# Antibody Fv substitutions against a Bacteriovoracales UspA domain-containing protein

Target, a UspA domain-containing protein from Bacteriovoracales (possibly one domain of it): MKKIVLFSQLEEESLNQLKKIGTHMNVADFEFHLVHCHKIQVYMNELSLYSYPSEEQFEEMKKATDNILKQFANEMGLKHFHVHSFLDSDPKDRCSTFLEDIDANLCVVATRGKKGLDGVFESSFANHMNKYAPCDVLALRPAK

Starting Fv, with the heavy chain (HC) and light chain (LC) each numbered sequentially: VH: EVQLQQSGTVLARPGASVKMSCEASGYNFTKYSMHWVKQRPGQGLEWIGAIRPGDGSTSYIQKFKGKAKLTAVTSTTSVYMELSSLTNEDSAVYYCTLYIYDRPVYYWGQGTLVTVSA VL: EIVLTQSPVTLSVTPGDSVSLSCRASRDVSNDLHWFQQTSHESPRLLIKYASIRDSGIPSRFSGSGSGTDFTLSINSVETEDFGMYFCQQSYTTPKTFGGGTKLEIK

In silico complex, binder last:
Amino acid sequence: MKKIVLFSQLEEESLNQLKKIGTHMNVADFEFHLVHCHKIQVYMNELSLYSYPSEEQFEEMKKATDNILKQFANEMGLKHFHVHSFLDSDPKDRCSTFLEDIDANLCVVATRGKKGLDGVFESSFANHMNKYAPCDVLALRPAK
Amino acid sequence: EVQLQQSGTVLARPGASVKMSCEASGYNFTKYSMHWVKQRPGQGLEWIGAIRPGDGSTSYIQKFKGKAKLTAVTSTTSVYMELSSLTNEDSAVYYCTLYIYDRPVYYWGQGTLVTVSA
Amino acid sequence: EIVLTQSPVTLSVTPGDSVSLSCRASRDVSNDLHWFQQTSHESPRLLIKYASIRDSGIPSRFSGSGSGTDFTLSINSVETEDFGMYFCQQSYTTPKTFGGGTKLEIK
Repeated sequence: MKKIVLFSQLEEESLNQLKKIGTHMNVADFEFHLVHCHKIQVYMNELSLYSYPSEEQFEEMKKATDNILKQFANEMGLKHFHVHSFLDSDPKDRCSTFLEDIDANLCVVATRGKKGLDGVFESSFANHMNKYAPCDVLALRPAK
Repeated sequence: EVQLQQSGTVLARPGASVKMSCEASGYNFTKYSMHWVKQRPGQGLEWIGAIRPGDGSTSYIQKFKGKAKLTAVTSTTSVYMELSSLTNEDSAVYYCTLYIYDRPVYYWGQGTLVTVSA
Repeated sequence: EIVLTQSPVTLSVTPGDSVSLSCRASRDVSNDLHWFQQTSHESPRLLIKYASIRDSGIPSRFSGSGSGTDFTLSINSVETEDFGMYFCQQSYTTPKTFGGGTKLEIK
């Protein structure tokens, strides 16, 4: 069964954009992996280096994120799916590694389709996947 | 190529202390936590504690609080574990491992055998 | 703490047999369950990550399945090099606990 990875920002708008995958394929035919990678924030002061979230904080974030991804998968009617919540200092690299690990056939990103401040983060992730992903990339854009 | 090189076998008397090392290479030493795991012969794997080399923060499972002490030296990219008040129960192989948060424990040192005998 | 219960404790088989090893988690661990092999006095070797994904270089005779609380490691046609200990480990919550292990031994 071919494997499709859905990269999610967890925002309602980006999740709704991912729902458009059903207009491009029969979702019952594929194994889906819904992924969100949280970013580690690292701070330094004169006395120490520290990071957020802590492992304990991430446990709660992961529980919440997994539930959101599962709910979304069910709303899309996905038959075969897995959810993954990761934590890394470099989410783009972590996600690329995951694509290699599972031998993914396709990864899907939601974009705003706009230039400027609102699209800066999404275009960086989408550009990374277009350049470095070991599989085909589908960028879903908002309706005009 | 991440590598974790541990110090050699230790023979110790009951009541003594031992200090073992884990030298890391092949990655940014301060990026990830170093964790320690105990394995007695024929037994499962038991988590001891962890240290974040970047800020020196440590955590331990309750059983090892006061028993194990973790320190890190950034200039040599090394972590040390000191076990105090040794007993027969401390005879085991001790592994350092590199934890990358949600990931499996992929990188292991070769292990340090500690034998406690009168 | 999440307890991982492995069964059977010991599994005696002849090379060429196919086997399944079980790992049951005391709470839902999503897909954050991994399988390790330890065939000598050396450190454990990662076999299967995230329940079903073979690590690089792992023979296709090893496969994993399951999610949530019930997980299975399958070895299709056991080879002589496969005898040893097998551990599951969860990375869902700290401490990242291990199961007690299953010993795969020659009959």

All structures and binding outcomes here are computed predictions, with no experimental measurements behind them.

## The LC loops and nearby HC positions

The first mutant changes HC N to T at position 28 and LC Y to F at position 50. It is favored by the calculation and becomes the working design. LC Y50 lies against target F86 and hydrogen bonds to target R94, whereas phenylalanine, lacking the hydroxyl, only grazes target K62. HC position 28 has no stable contact either way. The Fv shifts: HC Y101 leaves target I40 for S54, F58 and the P53 backbone, while HC D102 loses target F86 and its salt bridge to R94. Neither substitution can be credited alone.

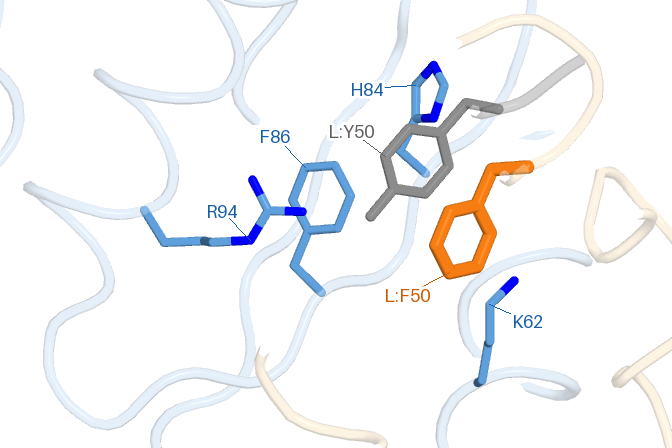
LC Y to F at position 50 near target K62, F86 and R94, with the old side chain gray, the new one orange and target residues blue. Only one of the repeated predictions is pictured each time, with dashes for its possible hydrogen bonds; the discussion ignores those that don't recur across predictions.

Next, HC D to L at position 102 is paired with LC D to H at position 28. Binding is predicted to be greatly impaired, and the working design stands. Before the change, HC D102 rests against target L87 and LC D28 forms a salt bridge with target K70. Histidine cannot supply that negative charge, which may contribute, but the mutant cannot be placed reliably on the target.

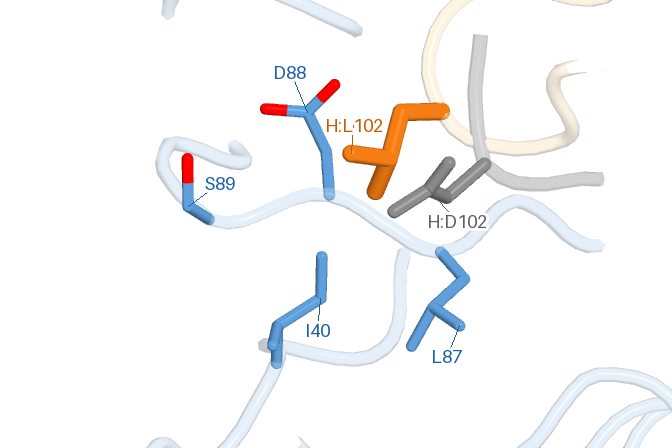
HC D to L at position 102, with target I40, L87, D88 and S89.

LC S to Y at position 30 and LC I to L at position 53 together leave predicted binding about the same, and neither is kept. LC S30 hydrogen bonds to target D66, while the tyrosine lies across target D66 and K70. LC L53 retains the isoleucine's contact with target F98 but loses I102. The gains and losses may roughly cancel.

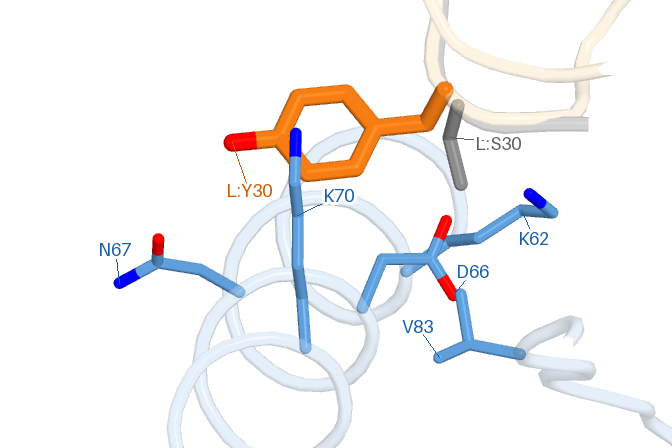
LC S to Y at position 30, with target K62, D66 and K70.

A mutant with HC P to A at position 104 and LC D to L at position 32 is strongly disfavored by the calculation and is dropped. HC P104 only brushes target R94, but LC D32 forms a salt bridge with target K62, despite sitting near the like charge of target D66. No dependable complex emerges for the mutant. Losing that charge pair is a plausible cause, as is losing the proline's restraint on CDR-H3.

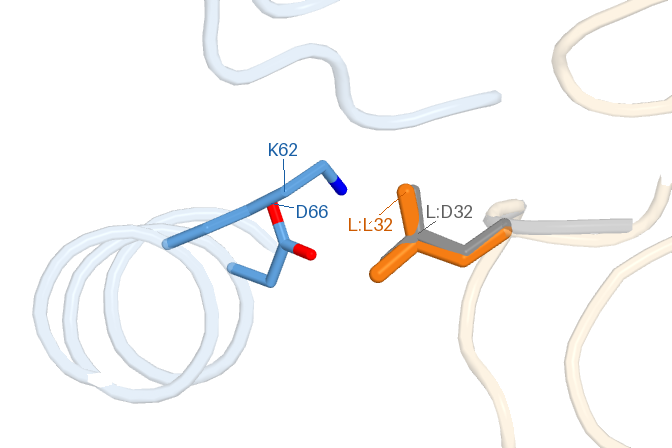
LC D to L at position 32, overlaid on the working design's pose beside target K62 and D66.

## The HC and LC edges of the interface

Changing HC K to I at position 31 and HC G to A at position 54 is predicted to improve binding, and both enter the working design. Neither original residue has a lasting target contact. HC I31 now nestles against target V42, L49 and Y50, and HC A54 lightly meets target S48. HC T30 also gains contact with target S48 and a hydrogen bond to the L49 backbone, and HC Y101 regains target I40. A branched hydrocarbon probably suits this hydrophobic patch better than charged lysine, although the alanine may contribute too.

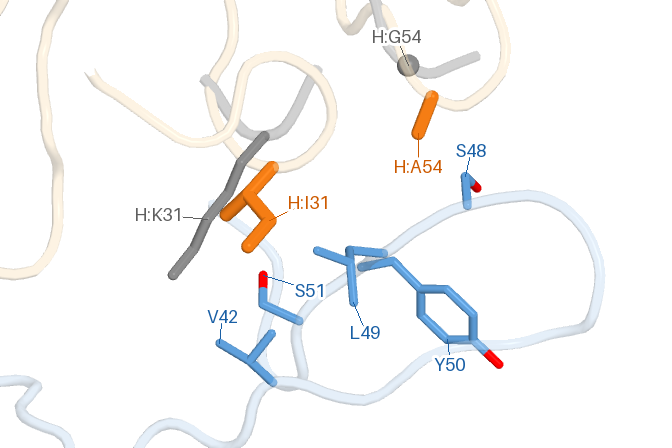
HC K to I at position 31 and HC G to A at position 54, with target V42, S48, L49 and Y50.

The following mutant carries LC D to E at position 32 and LC Y to F at position 92. The calculation disfavors it heavily, so it is set aside. The local contacts do not explain this: LC E32 keeps the salt bridge to target K62, and LC F92 still leans on target K63. Across the interface, however, HC T30 loses target S48, HC I31 loses target L49, and HC Y101 loses its hydrogen bond to target S51. Even conservative LC substitutions may alter how the HC sits.

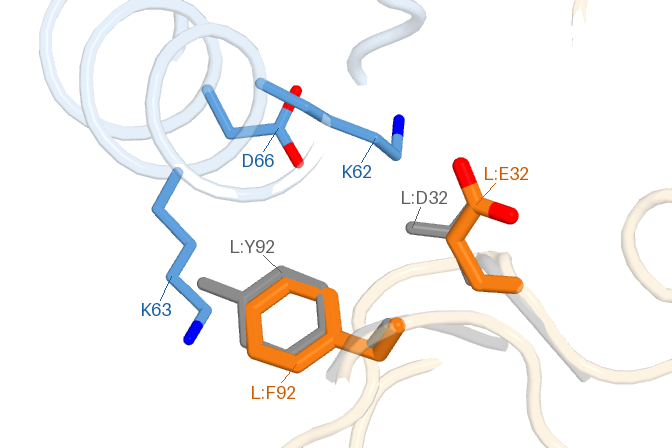
LC D to E at position 32 and LC Y to F at position 92, with target K62, K63 and D66.

## CDR-H3 and the loops around it

With HC A to S at position 54 and HC V to T at position 105, binding is predicted to be severely impaired, and the working design is unchanged. Both substitutions add a hydroxyl where there is little target contact: HC A54 skims target S48, and HC V105 has no consistent partner. The mutant's placement is uncertain, and these sparse contacts do not account for so large an effect.

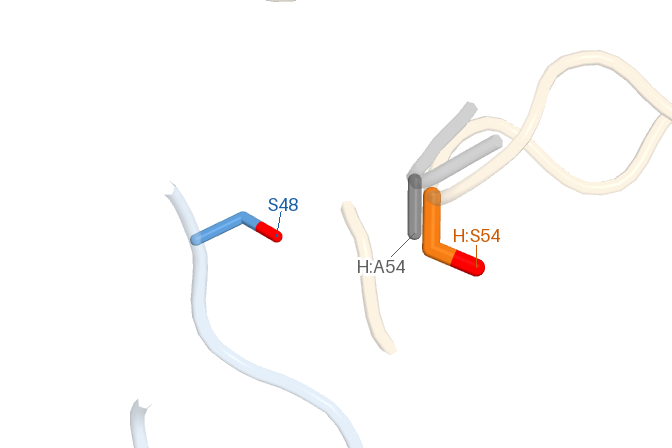
HC A to S at position 54, overlaid on the working design's pose beside target S48.

HC S to P at position 33 comes with HC Y to N at position 101. This pair is strongly disfavored and is not retained. HC Y101 lies among target I40, S54, E55, F58 and L87 and hydrogen bonds to target S51 and the P53 backbone, while HC S33 just reaches target E55 and E56. The mutant has no trustworthy bound model. Asparagine is probably too small to replace the ring, and proline could also distort CDR-H1.

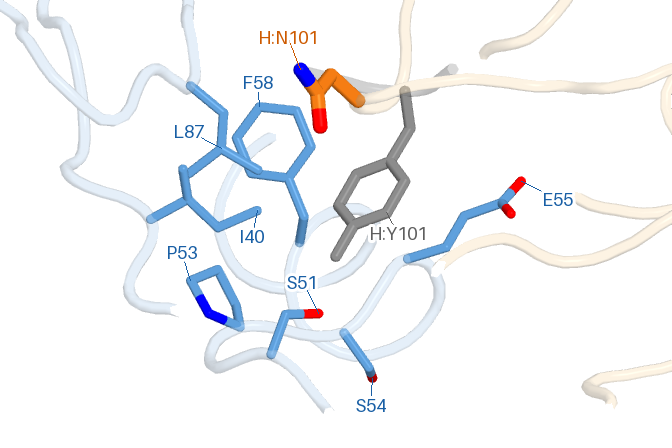
HC Y to N at position 101, overlaid on the working design's pose among target I40, S51, F58 and L87.

Another mutant combines HC I to V at position 31 with HC Y to F at position 101. It is predicted to impair binding and is discarded. HC F101 keeps the ring contacts with target S54, E55, F58 and L87, but loses I40 and the hydrogen bonds to S51 and P53. The shorter HC V31 gives up target V42, L49 and Y50 for a faint touch on S51, and HC T28 and T30 lose their packing against target L49 and S48, respectively. Both the tyrosine hydroxyl and the isoleucine's reach may matter.

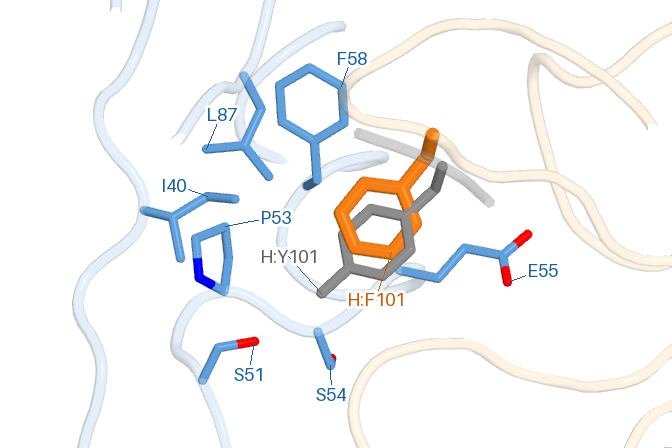
HC Y to F at position 101, with target I40, S51, P53, F58 and L87.

HC V to E at position 105 and LC F to Y at position 50 are together favored by the calculation, giving a new working design. HC E105, like the valine, has no persistent target contact. LC F50 has none at this stage either, but the restored tyrosine lies against target K62. New hydrogen bonds join LC S30 to target K70 and LC N31 to target K62, while HC T30 loses target S48 and LC T94 loses its bond to target E59. Each direction of the swap at LC position 50 appears in a favored pair, so the surroundings or the accompanying substitution may decide the result.

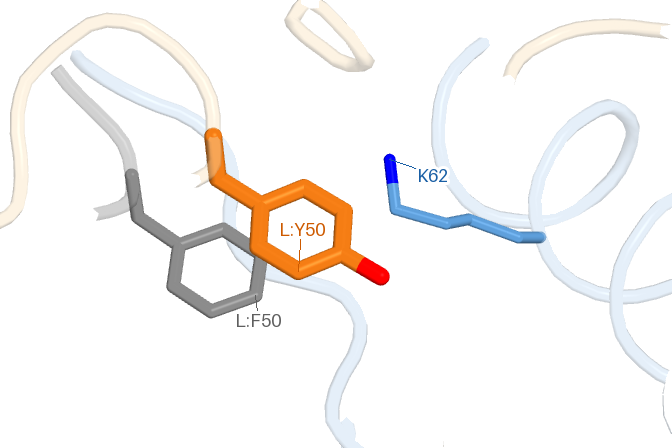
LC F to Y at position 50, beside target K62.

## CDR-H1, CDR-H2 and the LC contacts

For HC I to F at position 31 with LC D to Y at position 28, the prediction is sharply impaired binding, and neither is adopted. LC position 28 only grazes target K70 before and after. HC F31 loses the isoleucine's hold on target V42, L49 and Y50. HC T28, A54 and Y101 also lose packing against target L49, Y50 and I40, respectively, although HC R52 gains target S54. The rigid ring may be a poor shape for this patch despite being hydrophobic.

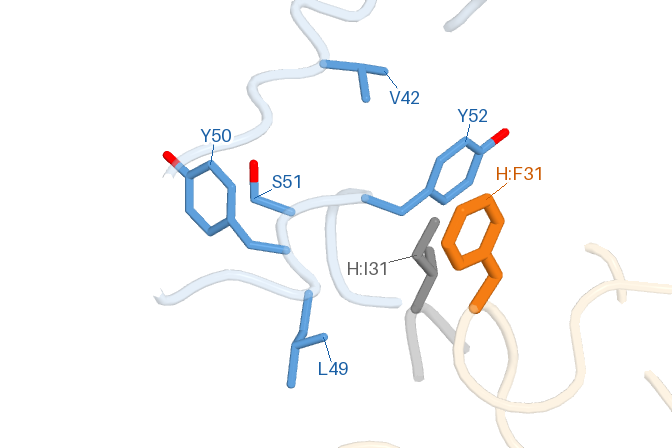
HC I to F at position 31, with target V42, L49 and Y50.

HC R to K at position 52 accompanies LC N to K at position 31. The calculation strongly disfavors this mutant, leaving the working design as it is. The salt bridge from HC R52 to target E56 gives way to a glancing contact with target S54. LC K31 rests on target H84, without the asparagine's hydrogen bonds to target K62 and the V83 backbone. LC S30 and Y50 lose target K70 and K62, respectively, though LC T94 recovers its bond to target E59. Lysine may lack arginine's geometry at the HC site and bring unwelcome positive charge near target K62 at the LC site.

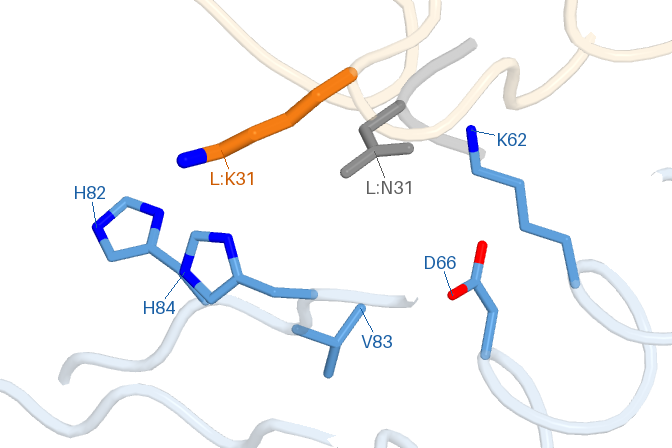
LC N to K at position 31, with target K62, V83 and H84.

Substituting HC T to I at position 28 and HC Y to E at position 101 is predicted to impair binding greatly, and the mutant is not carried forward. HC T28 contacts target L49, and HC Y101 fills the site lined by target I40, F58 and L87. The new contacts are unknown because the modelled complex is unreliable. Glutamate would put a negative charge among hydrophobic residues and near target E55, a likely cost.

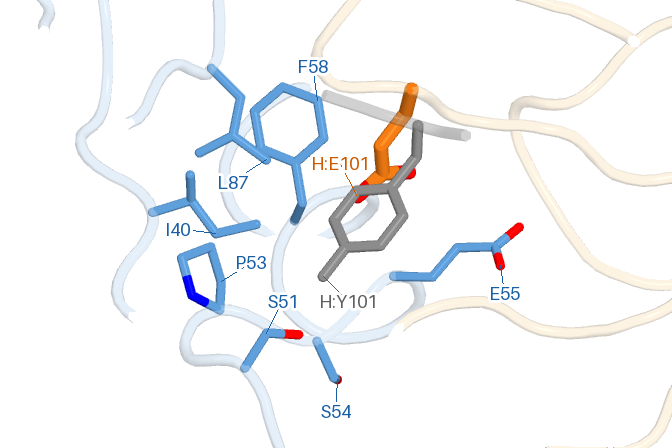
HC Y to E at position 101, overlaid on the working design's pose among target I40, E55, F58 and L87.

A mutant with HC S to N at position 33 and LC T to A at position 93 is disfavored by the calculation and is not kept. HC N33 hydrogen bonds to target E55 and E56, which serine scarcely reaches. LC A93 loses the threonine's light contacts with target E59 and K63, and HC I31 loses target Y50. The new bonds may not repay those losses and the cost of stripping water from the glutamates.

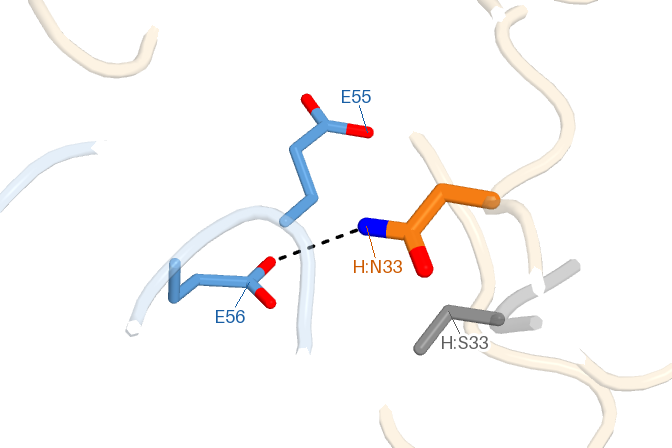
HC S to N at position 33, with target E55 and E56.

## The whole interface

The best design overall is: VH: EVQLQQSGTVLARPGASVKMSCEASGYTFTIYSMHWVKQRPGQGLEWIGAIRPADGSTSYIQKFKGKAKLTAVTSTTSVYMELSSLTNEDSAVYYCTLYIYDRPEYYWGQGTLVTVSA VL: EIVLTQSPVTLSVTPGDSVSLSCRASRDVSNDLHWFQQTSHESPRLLIKYASIRDSGIPSRFSGSGSGTDFTLSINSVETEDFGMYFCQQSYTTPKTFGGGTKLEIK

It carries HC N to T at position 28, K to I at position 31, G to A at position 54 and V to E at position 105, with the LC back at its starting sequence. The calculation strongly favors it over the starting Fv, and its interface is predicted with moderate confidence.

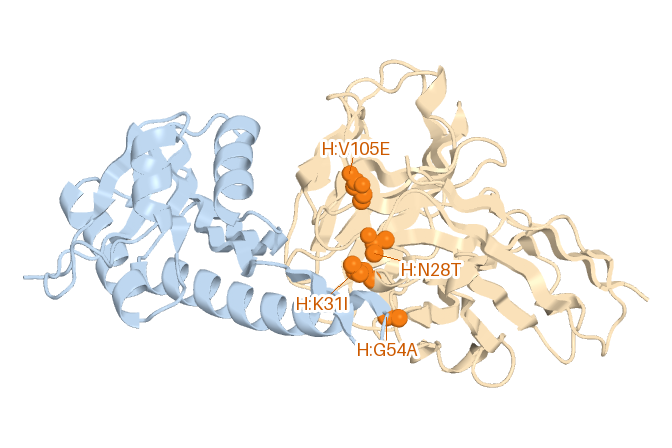
The final complex, with the target pale blue, the binder pale orange and side chains that differ from the start as orange spheres.

At the center, the predictions favor tyrosine at HC position 101, combining packing against target I40, F58 and L87 with hydrogen bonds to target S51 and the nearby backbone. For the patch of target V42, L49 and Y50, they favor isoleucine at HC position 31, supported by the small HC T28, T30 and A54.

On the charged surface, they favor complementary partners: HC R52 for target E56, LC K96 for target E59 and LC D32 for target K62. The short polar LC S30 and N31 add hydrogen bonds, and the LC Y50 and Y92 rings lie against target K62 and K63.

The predictions argue against replacing HC Y101, shrinking or enlarging HC I31, changing LC D32, or putting lysine at LC position 31. Because every mutant carries paired substitutions, these preferences at single positions remain inferences.